Researcher: The target is the bacterial integrase protein Int, possibly just one domain: MQFLMIISHDDSFRPTESLIENIHAWIVGMEQKGIRVYGNPLQPASDAVTVRIRNGEENIATGPFSDSKEQMCGYELIECKDLDEAVRLASKHPMAEAATIEVRPVWAQLAK

The starting nanobody, numbered sequentially along its chain, is: EVQLVESGGGLVQAGGSLRLSCVASGIKVKGRNLAWYRQPPGNERDWVATIMPQGTYYADSVKGRFTVSRDNAKNTLYLQMNSLEPEDTATYYCWDMGNSIWGQGTLVTVSS

The two are predicted to dock like this:
């Protein structure tokens, strides 16, 4: 089953060299186990553009759609057995302590 | 597909300098999280340095001596290594965090 790790932090977040090294270690370890499919950091939420269509009208706004204190800064797509395993794997990611990780199950898709 | 090719390794005297290059294809180096790792003979790969859009980060063992940079026009990542020590002897690899793709490596030998 695939799970999306949605990684978010607030404005107080300051990465250290230790945090960077530990994130890299998690990524390399998950790749070696065939668990990590891919992932990327994102640009700041201030670089986002929010797009909505309402009653045929475009509503395009600078910034993220949410006014949450925590904004998405990256994601990881993982393949593992079940949600319990995905949560355990996410709990070992350094951003679980330094910030916040949401684990969201992905619907299975057929190959084209 | 995505490929990373390191070069610039060689034999150098302690106290000397080298600049390593990592030429990317299939991705642009601009705006990406890219890293240097090294594998000393008979040992595991150790993190050396990371370049991100928001900054550069270094392992304690190389901080102040090594500098990571990128040239977007040449689609190339660099590692400038100064004040080399015999302990810096290793195969050096560049790594693309998003795709978890490694280069083939370039050997650096520092003689005492």
């Amino acid at each position: 089953m695939q799970f999306l790790m949605i990684i978010s932090h607030d404005d107080s977040f300051r990465p250290t060299e230790s945090l960077i090294e530990n994130i890299h270690a998690w990524i390399v370890g998950m790749e070696q186990k065939g668990i990590r499919v891919y992932g990327n950091p994102l640009q700041p939420a201030s670089d986002a553009v929010t797009v909505r269509i309402r009653n045929g009208e475009e509503n395009i706004a600078t910034g993220p759609f949410s006014d949450s204190k925590e904004q998405m800064c990256g994601y990881e797509l993982i393949e593992c057995k079940d949600l319990d395993e995905a949560v355990r794997l996410a709990s070992k990611h350094p951003m679980a302590e330094a910030a916040t990780i949401e684990v969201r199950p992905v619907w299975a898709q057929l190959a084209k | 597909e995505v490929q990373l090719v390191e070069s610039g390794g060689g034999l150098v005297q302690a106290g000397g300098s080298l600049r390593l290059s990592c030429v990317a294809s299939g991705i642009k180096v601009k705006g990406r999280n890219l890293a240097w790792y090294r594998q000393p003979p008979g040992n595991e790969r150790d993190w050396v340095a990371t370049i991100m859009p928001q900054g550069t980060y270094y392992a304690d063992s190389v901080k102040g001596r090594f500098t990571v940079s990128r040239d977007n026009a040449k689609n190339t990542l660099y590692l400038q290594m100064n004040s080399l020590e015999p302990e810096d002897t290793a195969t050096y690899y560049c790594w693309d965090m998003g795709n978890s793709i490694w280069g083939q490596g370039t050997l650096v030998t520092v003689s005492s």

Modeller: All structures and binding effects here come from assessing computer-generated interfaces, not from measurement.

Researcher: The binder's Ser100, in CDR3, rests against target Glu31. Is Ser100 to His predicted to reduce binding?

Modeller: Yes, sharply. No reliable bound pose emerges, perhaps because a ring is too bulky beside the target's helix.

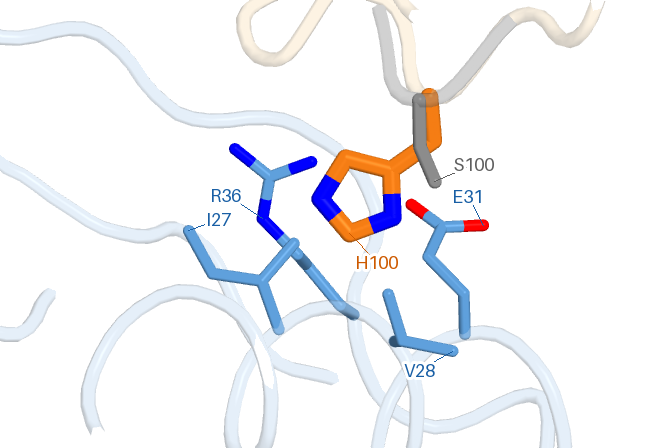
Ser100 to His on the parent's pose near Glu31 and Arg36, with the old side chain gray, the new orange and target residues blue. Dashes in these pictures mark polar contacts in a single prediction; the text goes by what most predictions agree on, which may be fewer bonds.

Researcher: Binder Asn33 in CDR1 touches target Pro41, and Tyr58 in CDR2 hydrogen-bonds through its backbone to target Glu17. True or false: Asn33 to Ile, Tyr58 to His and Ser100 to Asp would cost predicted binding.

Modeller: True, a great deal, leaving no credible pose. Aspartate might repel target Glu31, but the edits can't be separated.

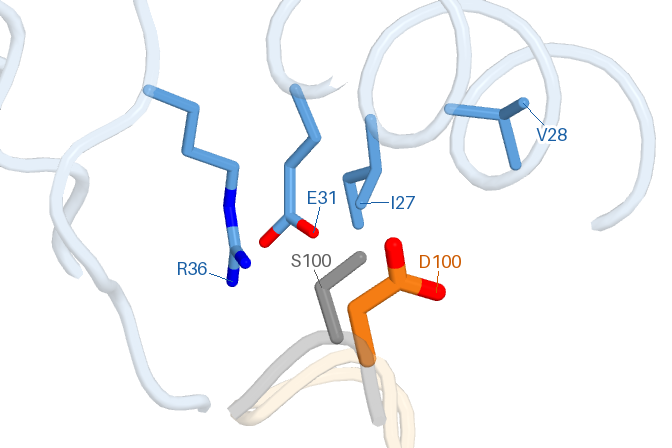
Ser100 to Asp near target Glu31 and Arg36.

Researcher: Binder Tyr57 lies against target Glu17 and Ile20, while Asn99 grazes target Arg36. What do Tyr57 to His and Asn99 to His do?

Modeller: Predicted binding strength falls steeply and placement becomes uncertain. A smaller, more polar ring may cover Ile20 poorly, though either edit could be responsible.

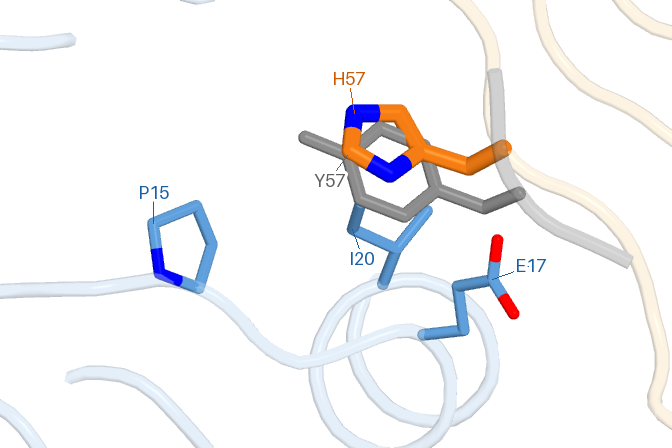
Tyr57 to His near target Pro15, Glu17 and Ile20.

Researcher: Binder Thr56 brushes target Glu17, and Gly98's backbone hydrogen-bonds to target Arg36. Do Thr56 to His and Gly98 to Asp make the modelled association less stable?

Modeller: Yes, much less, with no dependable pose. Aspartate could in principle pair with arginine, but this loop may need glycine's flexibility.

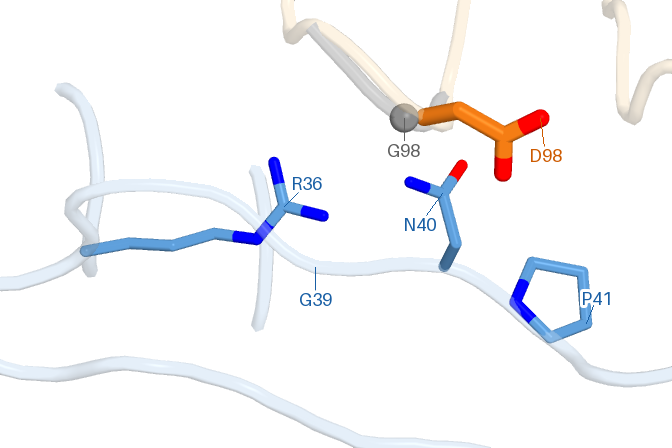
Gly98 to Asp on the parent's pose near target Arg36 and Gly39.

Researcher: Does Tyr58 to Pro, at the backbone link to target Glu17, reduce predicted binding?

Modeller: Yes, severely, and the pose is unresolved. Proline lacks an amide hydrogen and restricts the backbone, so it probably distorts this stretch of CDR2.

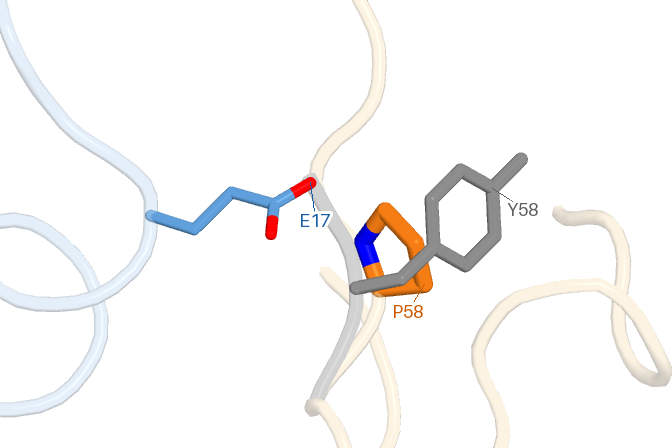
Tyr58 to Pro near target Glu17.

Researcher: Binder Thr50 touches target Ile20 and His24, hydrogen-bonding to the latter. True or false: Thr50 to Pro, with Tyr57 to Ile over target Ile20, would cost binding.

Modeller: True, the predicted loss is large, with no convincing pose. The pair removes a hydrogen-bonding hydroxyl and an aromatic face, and either could matter.

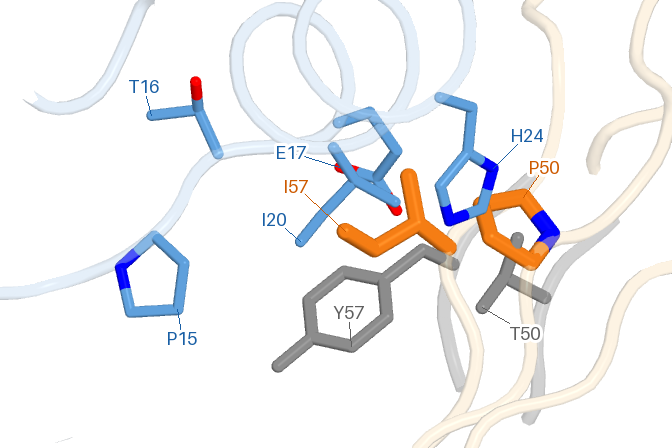
Thr50 to Pro and Tyr57 to Ile on the parent's pose near target Glu17, Ile20 and His24.

Researcher: What is the impact of Gly98 to Tyr alone, where the backbone meets target Arg36?

Modeller: Predicted binding strength drops greatly, and the binder has no settled placement. This suggests little room for a side chain, or a loop shape that needs glycine.

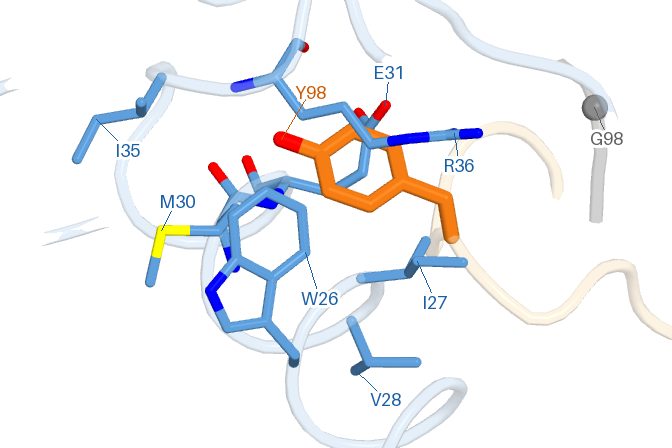
Gly98 to Tyr on the parent's pose near target Ile27, Glu31 and Arg36.

Researcher: Does Asn33 to Ser, against target Pro41, make the association less stable?

Modeller: No, it is predicted to become more stable, and this variant becomes the parent. Serine still touches Pro41, so contacts don't explain the gain; a more compact residue may fit better.

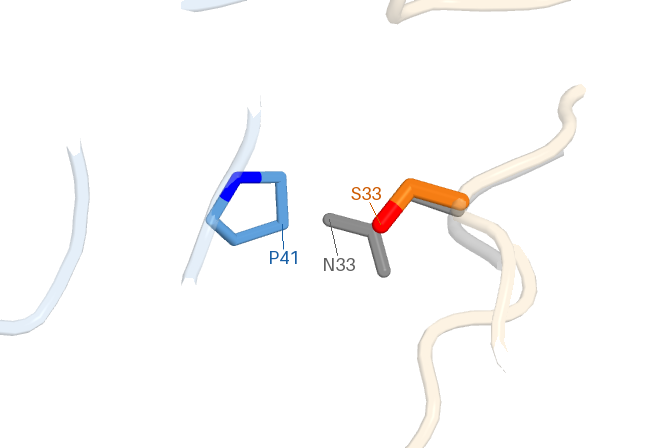
Asn33 to Ser near target Pro41.

Researcher: Binder Tyr57 now also touches target Pro15. Do Thr50 to Gln, Tyr57 to Arg and Tyr58 to Asn, along the target's Glu17–His24 stretch, reduce binding?

Modeller: Yes, heavily in the prediction, which yields no trustworthy pose. Flexible polar side chains may cover Ile20 badly, but no single edit can be blamed.

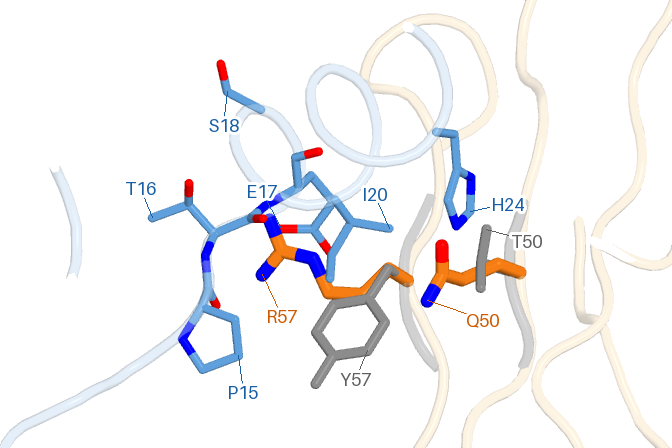
Thr50 to Gln and Tyr57 to Arg on the parent's pose near target Glu17, Ile20 and His24.

Researcher: True or false: Tyr57 to Trp and Tyr58 to Phe, both beside target Glu17, would cost binding.

Modeller: False; predicted binding is about the same, and the parent stays. Trp57 keeps tyrosine's contacts and hydrogen-bonds to target Pro15's backbone, while binder Trp47 reaches target Ile20. Phe58 loses the backbone bond to Glu17, so gains and losses may cancel.

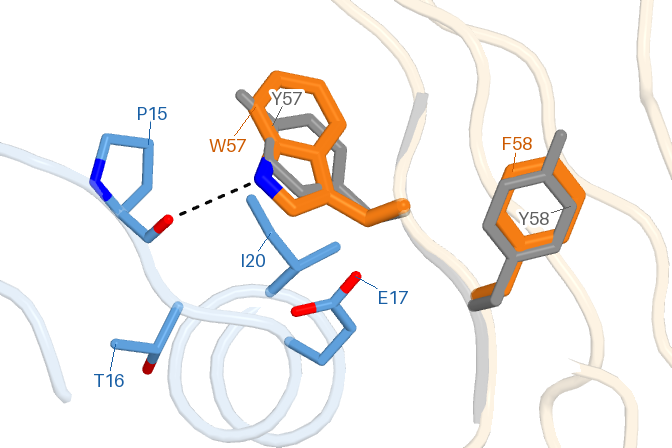
Tyr57 to Trp and Tyr58 to Phe near target Pro15, Glu17 and Ile20.

Researcher: Binder Ser33 meets target Pro41, and Ser100 meets target Glu31. How do Ser33 to Phe and Ser100 to Tyr affect binding strength?

Modeller: It is predicted to plunge, with no reliable pose. Either ring could crowd a site that suited serine.

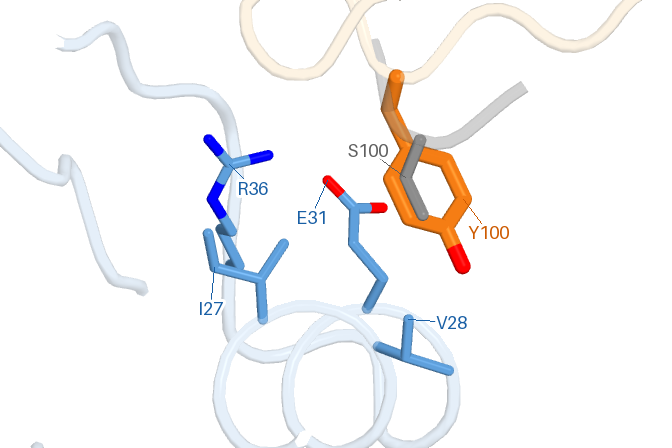
Ser100 to Tyr near target Glu31 and Arg36.

Researcher: Binder Met97 in CDR3 contacts target Ile27 and Pro41, and its backbone bonds to target Arg36. Does Met97 to Tyr destabilize the modelled association?

Modeller: Yes, greatly. Tyr97 keeps those contacts and adds target Gly39 and Asn40, while binder Tyr37 gains target His24 and Val28. But binder Trp47 loses Glu17, Trp95 loses Val28, and Gly98 loses its bond to Arg36. In this parent, accommodating the ring seems to shift the binder.

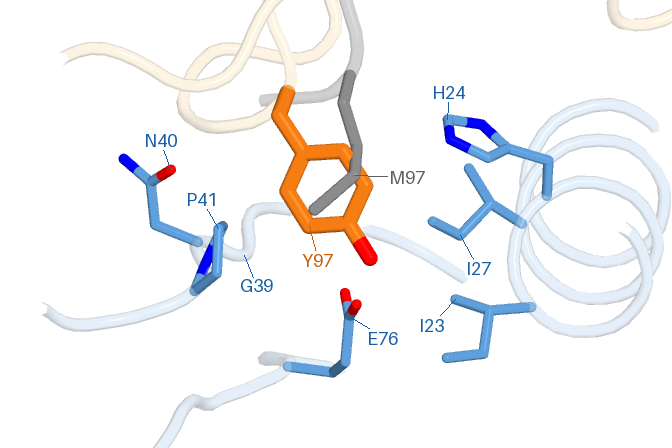
Met97 to Tyr near target Ile27, Gly39, Asn40 and Pro41.

Researcher: Binder Ser33 touches target Pro41, Gln54 has no lasting contact, and Thr56 skims target Glu17. Do Ser33 to Val, Gln54 to Ile and Thr56 to Lys reduce binding?

Modeller: No, they increase predicted binding, and all three carry forward. Val33 sits against Pro41, Ile54 and Lys56 only graze target Pro15 and Glu17 respectively, and Met97 gains target Asn40. Tyr58's backbone bond disappears. Valine may suit proline's nonpolar ring, and lysine the nearby negative charge, but neither is isolated.

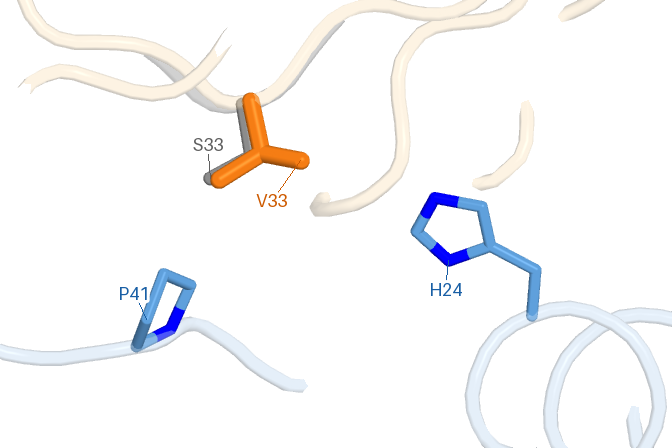
Ser33 to Val near target His24 and Pro41.

Researcher: Binder Thr50 bonds to target His24, while Lys56 and Tyr57 flank target Glu17. True or false: Thr50 to Asn, Lys56 to Tyr and Tyr57 to Lys would cost binding.

Modeller: True, predicted binding collapses, without a credible pose. Any attraction between Lys57 and Glu17 apparently can't offset the combined changes.

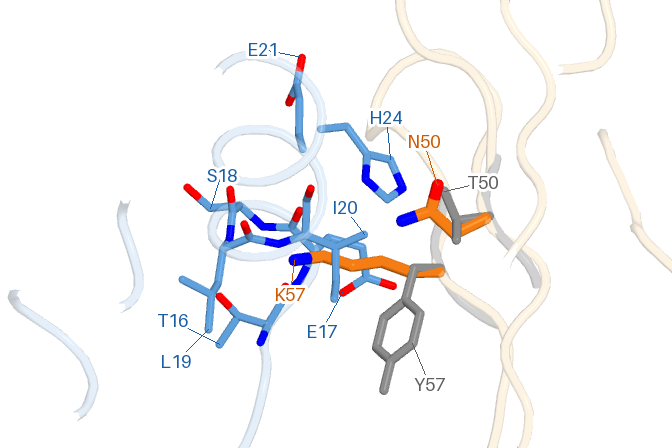
Thr50 to Asn and Tyr57 to Lys on the parent's pose near target Glu17, Ile20 and His24.

Researcher: Binder Trp95 covers target His24, Ile27 and Val28, with Met97 and Gly98 anchored to target Arg36. What is the impact of Trp95 to Ile, Met97 to Gln and Gly98 to Tyr?

Modeller: Predicted binding strength decreases drastically, and placement is uncertain. Tyr98 was already damaging alone, so this says little about the other two.

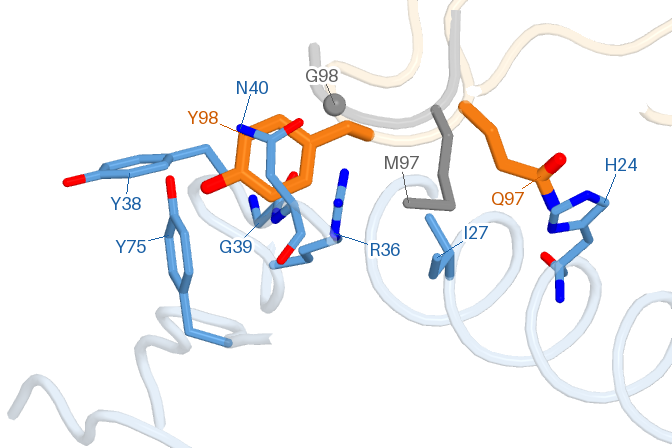
Met97 to Gln and Gly98 to Tyr on the parent's pose near target Ile27, Arg36 and Gly39.

Researcher: Binder Met97 touches target Ile27, Asn40 and Pro41, and Asn99 grazes target Arg36. Do Met97 to Tyr and Asn99 to Arg make the association less stable?

Modeller: No, predicted stability rises, giving a new parent. Tyr97 keeps methionine's contacts, adds target Ile23, His24 and Gly39, and hydrogen-bonds to target Glu76. Arg99 lies against target Tyr38, and Gly98 gains a backbone-to-backbone bond with Gly39. Since Tyr97 was harmful earlier, its fit probably depends on Arg99, the edits at 33, 54 and 56, or both.

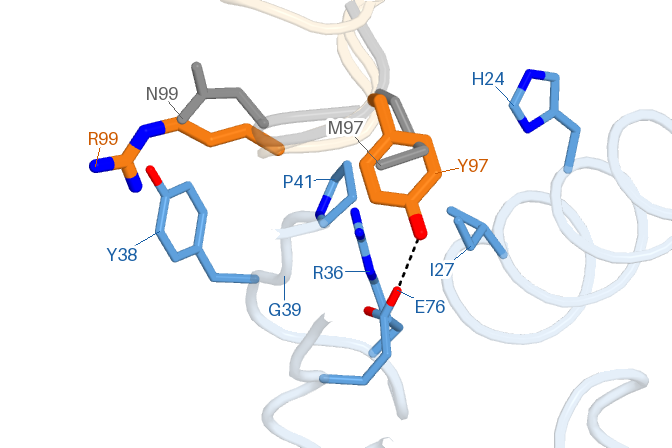
Met97 to Tyr and Asn99 to Arg near target Ile27, Tyr38, Gly39 and Glu76.

Researcher: Binder Tyr57 still covers target Glu17 and Ile20. Does Tyr57 to Phe reduce binding?

Modeller: No, predicted binding holds, and the parent is kept. Phe57 makes the same contacts, although binder Met52 loses target Pro41. The hydroxyl seems dispensable.

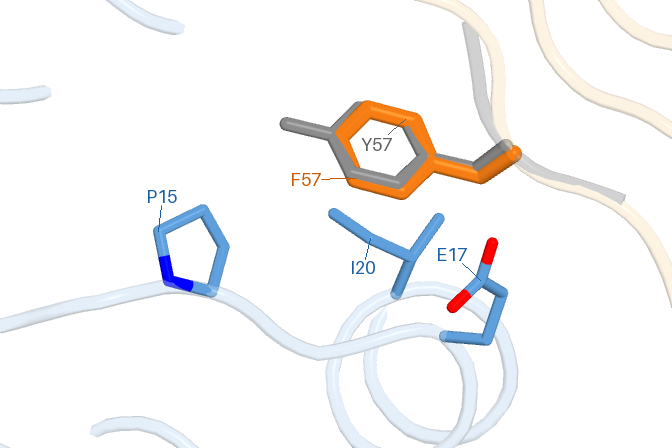
Tyr57 to Phe near target Pro15, Glu17 and Ile20.

Researcher: Binder Thr50, Tyr57 and Ser100 meet target His24, Ile20 and Glu31 respectively. True or false: Thr50 to Arg, Tyr57 to Trp and Ser100 to Pro would cost binding.

Modeller: True, the predicted cost is severe, with no dependable pose. Trp57 was tolerated before, so suspicion falls on arginine's bulk or proline's rigidity.

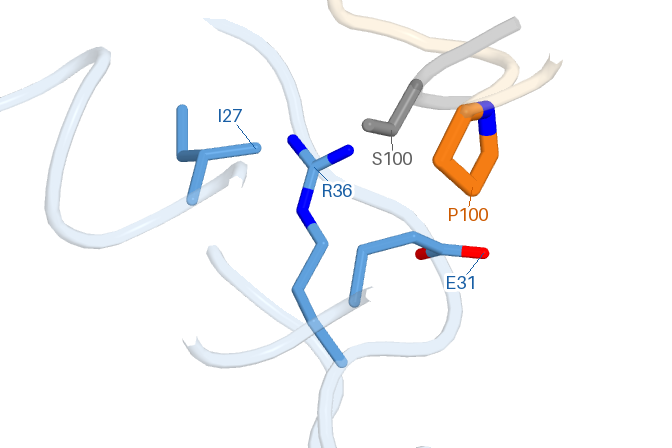
Ser100 to Pro on the parent's pose near target Glu31 and Arg36.

Researcher: Binder Ala35 in CDR1 just reaches target His24, and Arg99 rests on target Tyr38. What do Ala35 to Arg and Arg99 to Ser do?

Modeller: Predicted binding strength falls a long way, leaving no settled pose. Arg35 may crowd His24, or Ser99 may be too short to reach Tyr38.

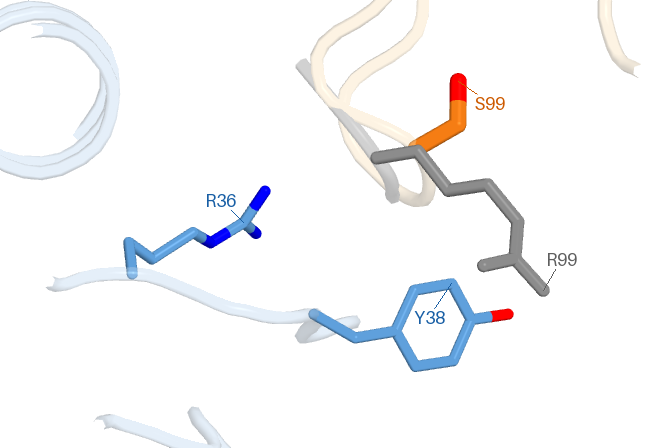
Arg99 to Ser on the parent's pose near target Arg36 and Tyr38.

Researcher: Which design is best overall?

Modeller: The one carrying Val33, Ile54, Lys56, Tyr97 and Arg99. Its predicted binding is far better than the start's, with moderate confidence in the interface: EVQLVESGGGLVQAGGSLRLSCVASGIKVKGRVLAWYRQPPGNERDWVATIMPIGKYYADSVKGRFTVSRDNAKNTLYLQMNSLEPEDTATYYCWDYGRSIWGQGTLVTVSS

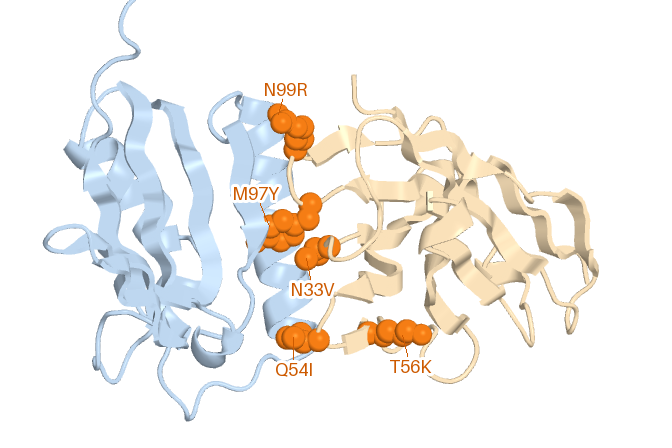
The final complex, with the target pale blue, the binder pale orange and changed side chains as orange spheres.

Researcher: What does this target want from a binder?

Modeller: The predictions favor aromatic cover on its helix: binder Trp47 against Glu17 and Glu21, a large ring at 57 over Ile20, Trp95 across His24, Ile27 and Val28, and Trp102 on Val28. Binder Thr50 hydrogen-bonds to target His24, while Lys63's salt bridge and Tyr58's backbone, bonded again in this design, hold target Glu17.

Toward the target's strands, they favor compact serine or valine at 33 against Pro41, and Tyr97 reaching Glu76, seen to work only alongside Arg99 and the other retained edits. Keep Gly98 for its backbone bonds to target Arg36 and Gly39, and small Ser100 beside target Glu31.

Avoid proline at 58, tyrosine at 98 and histidine at 100, each sharply unfavorable alone in the predictions. Replacing Thr50 or putting histidine or a nonaromatic residue at 57 also looks risky, though that evidence comes only from combined edits.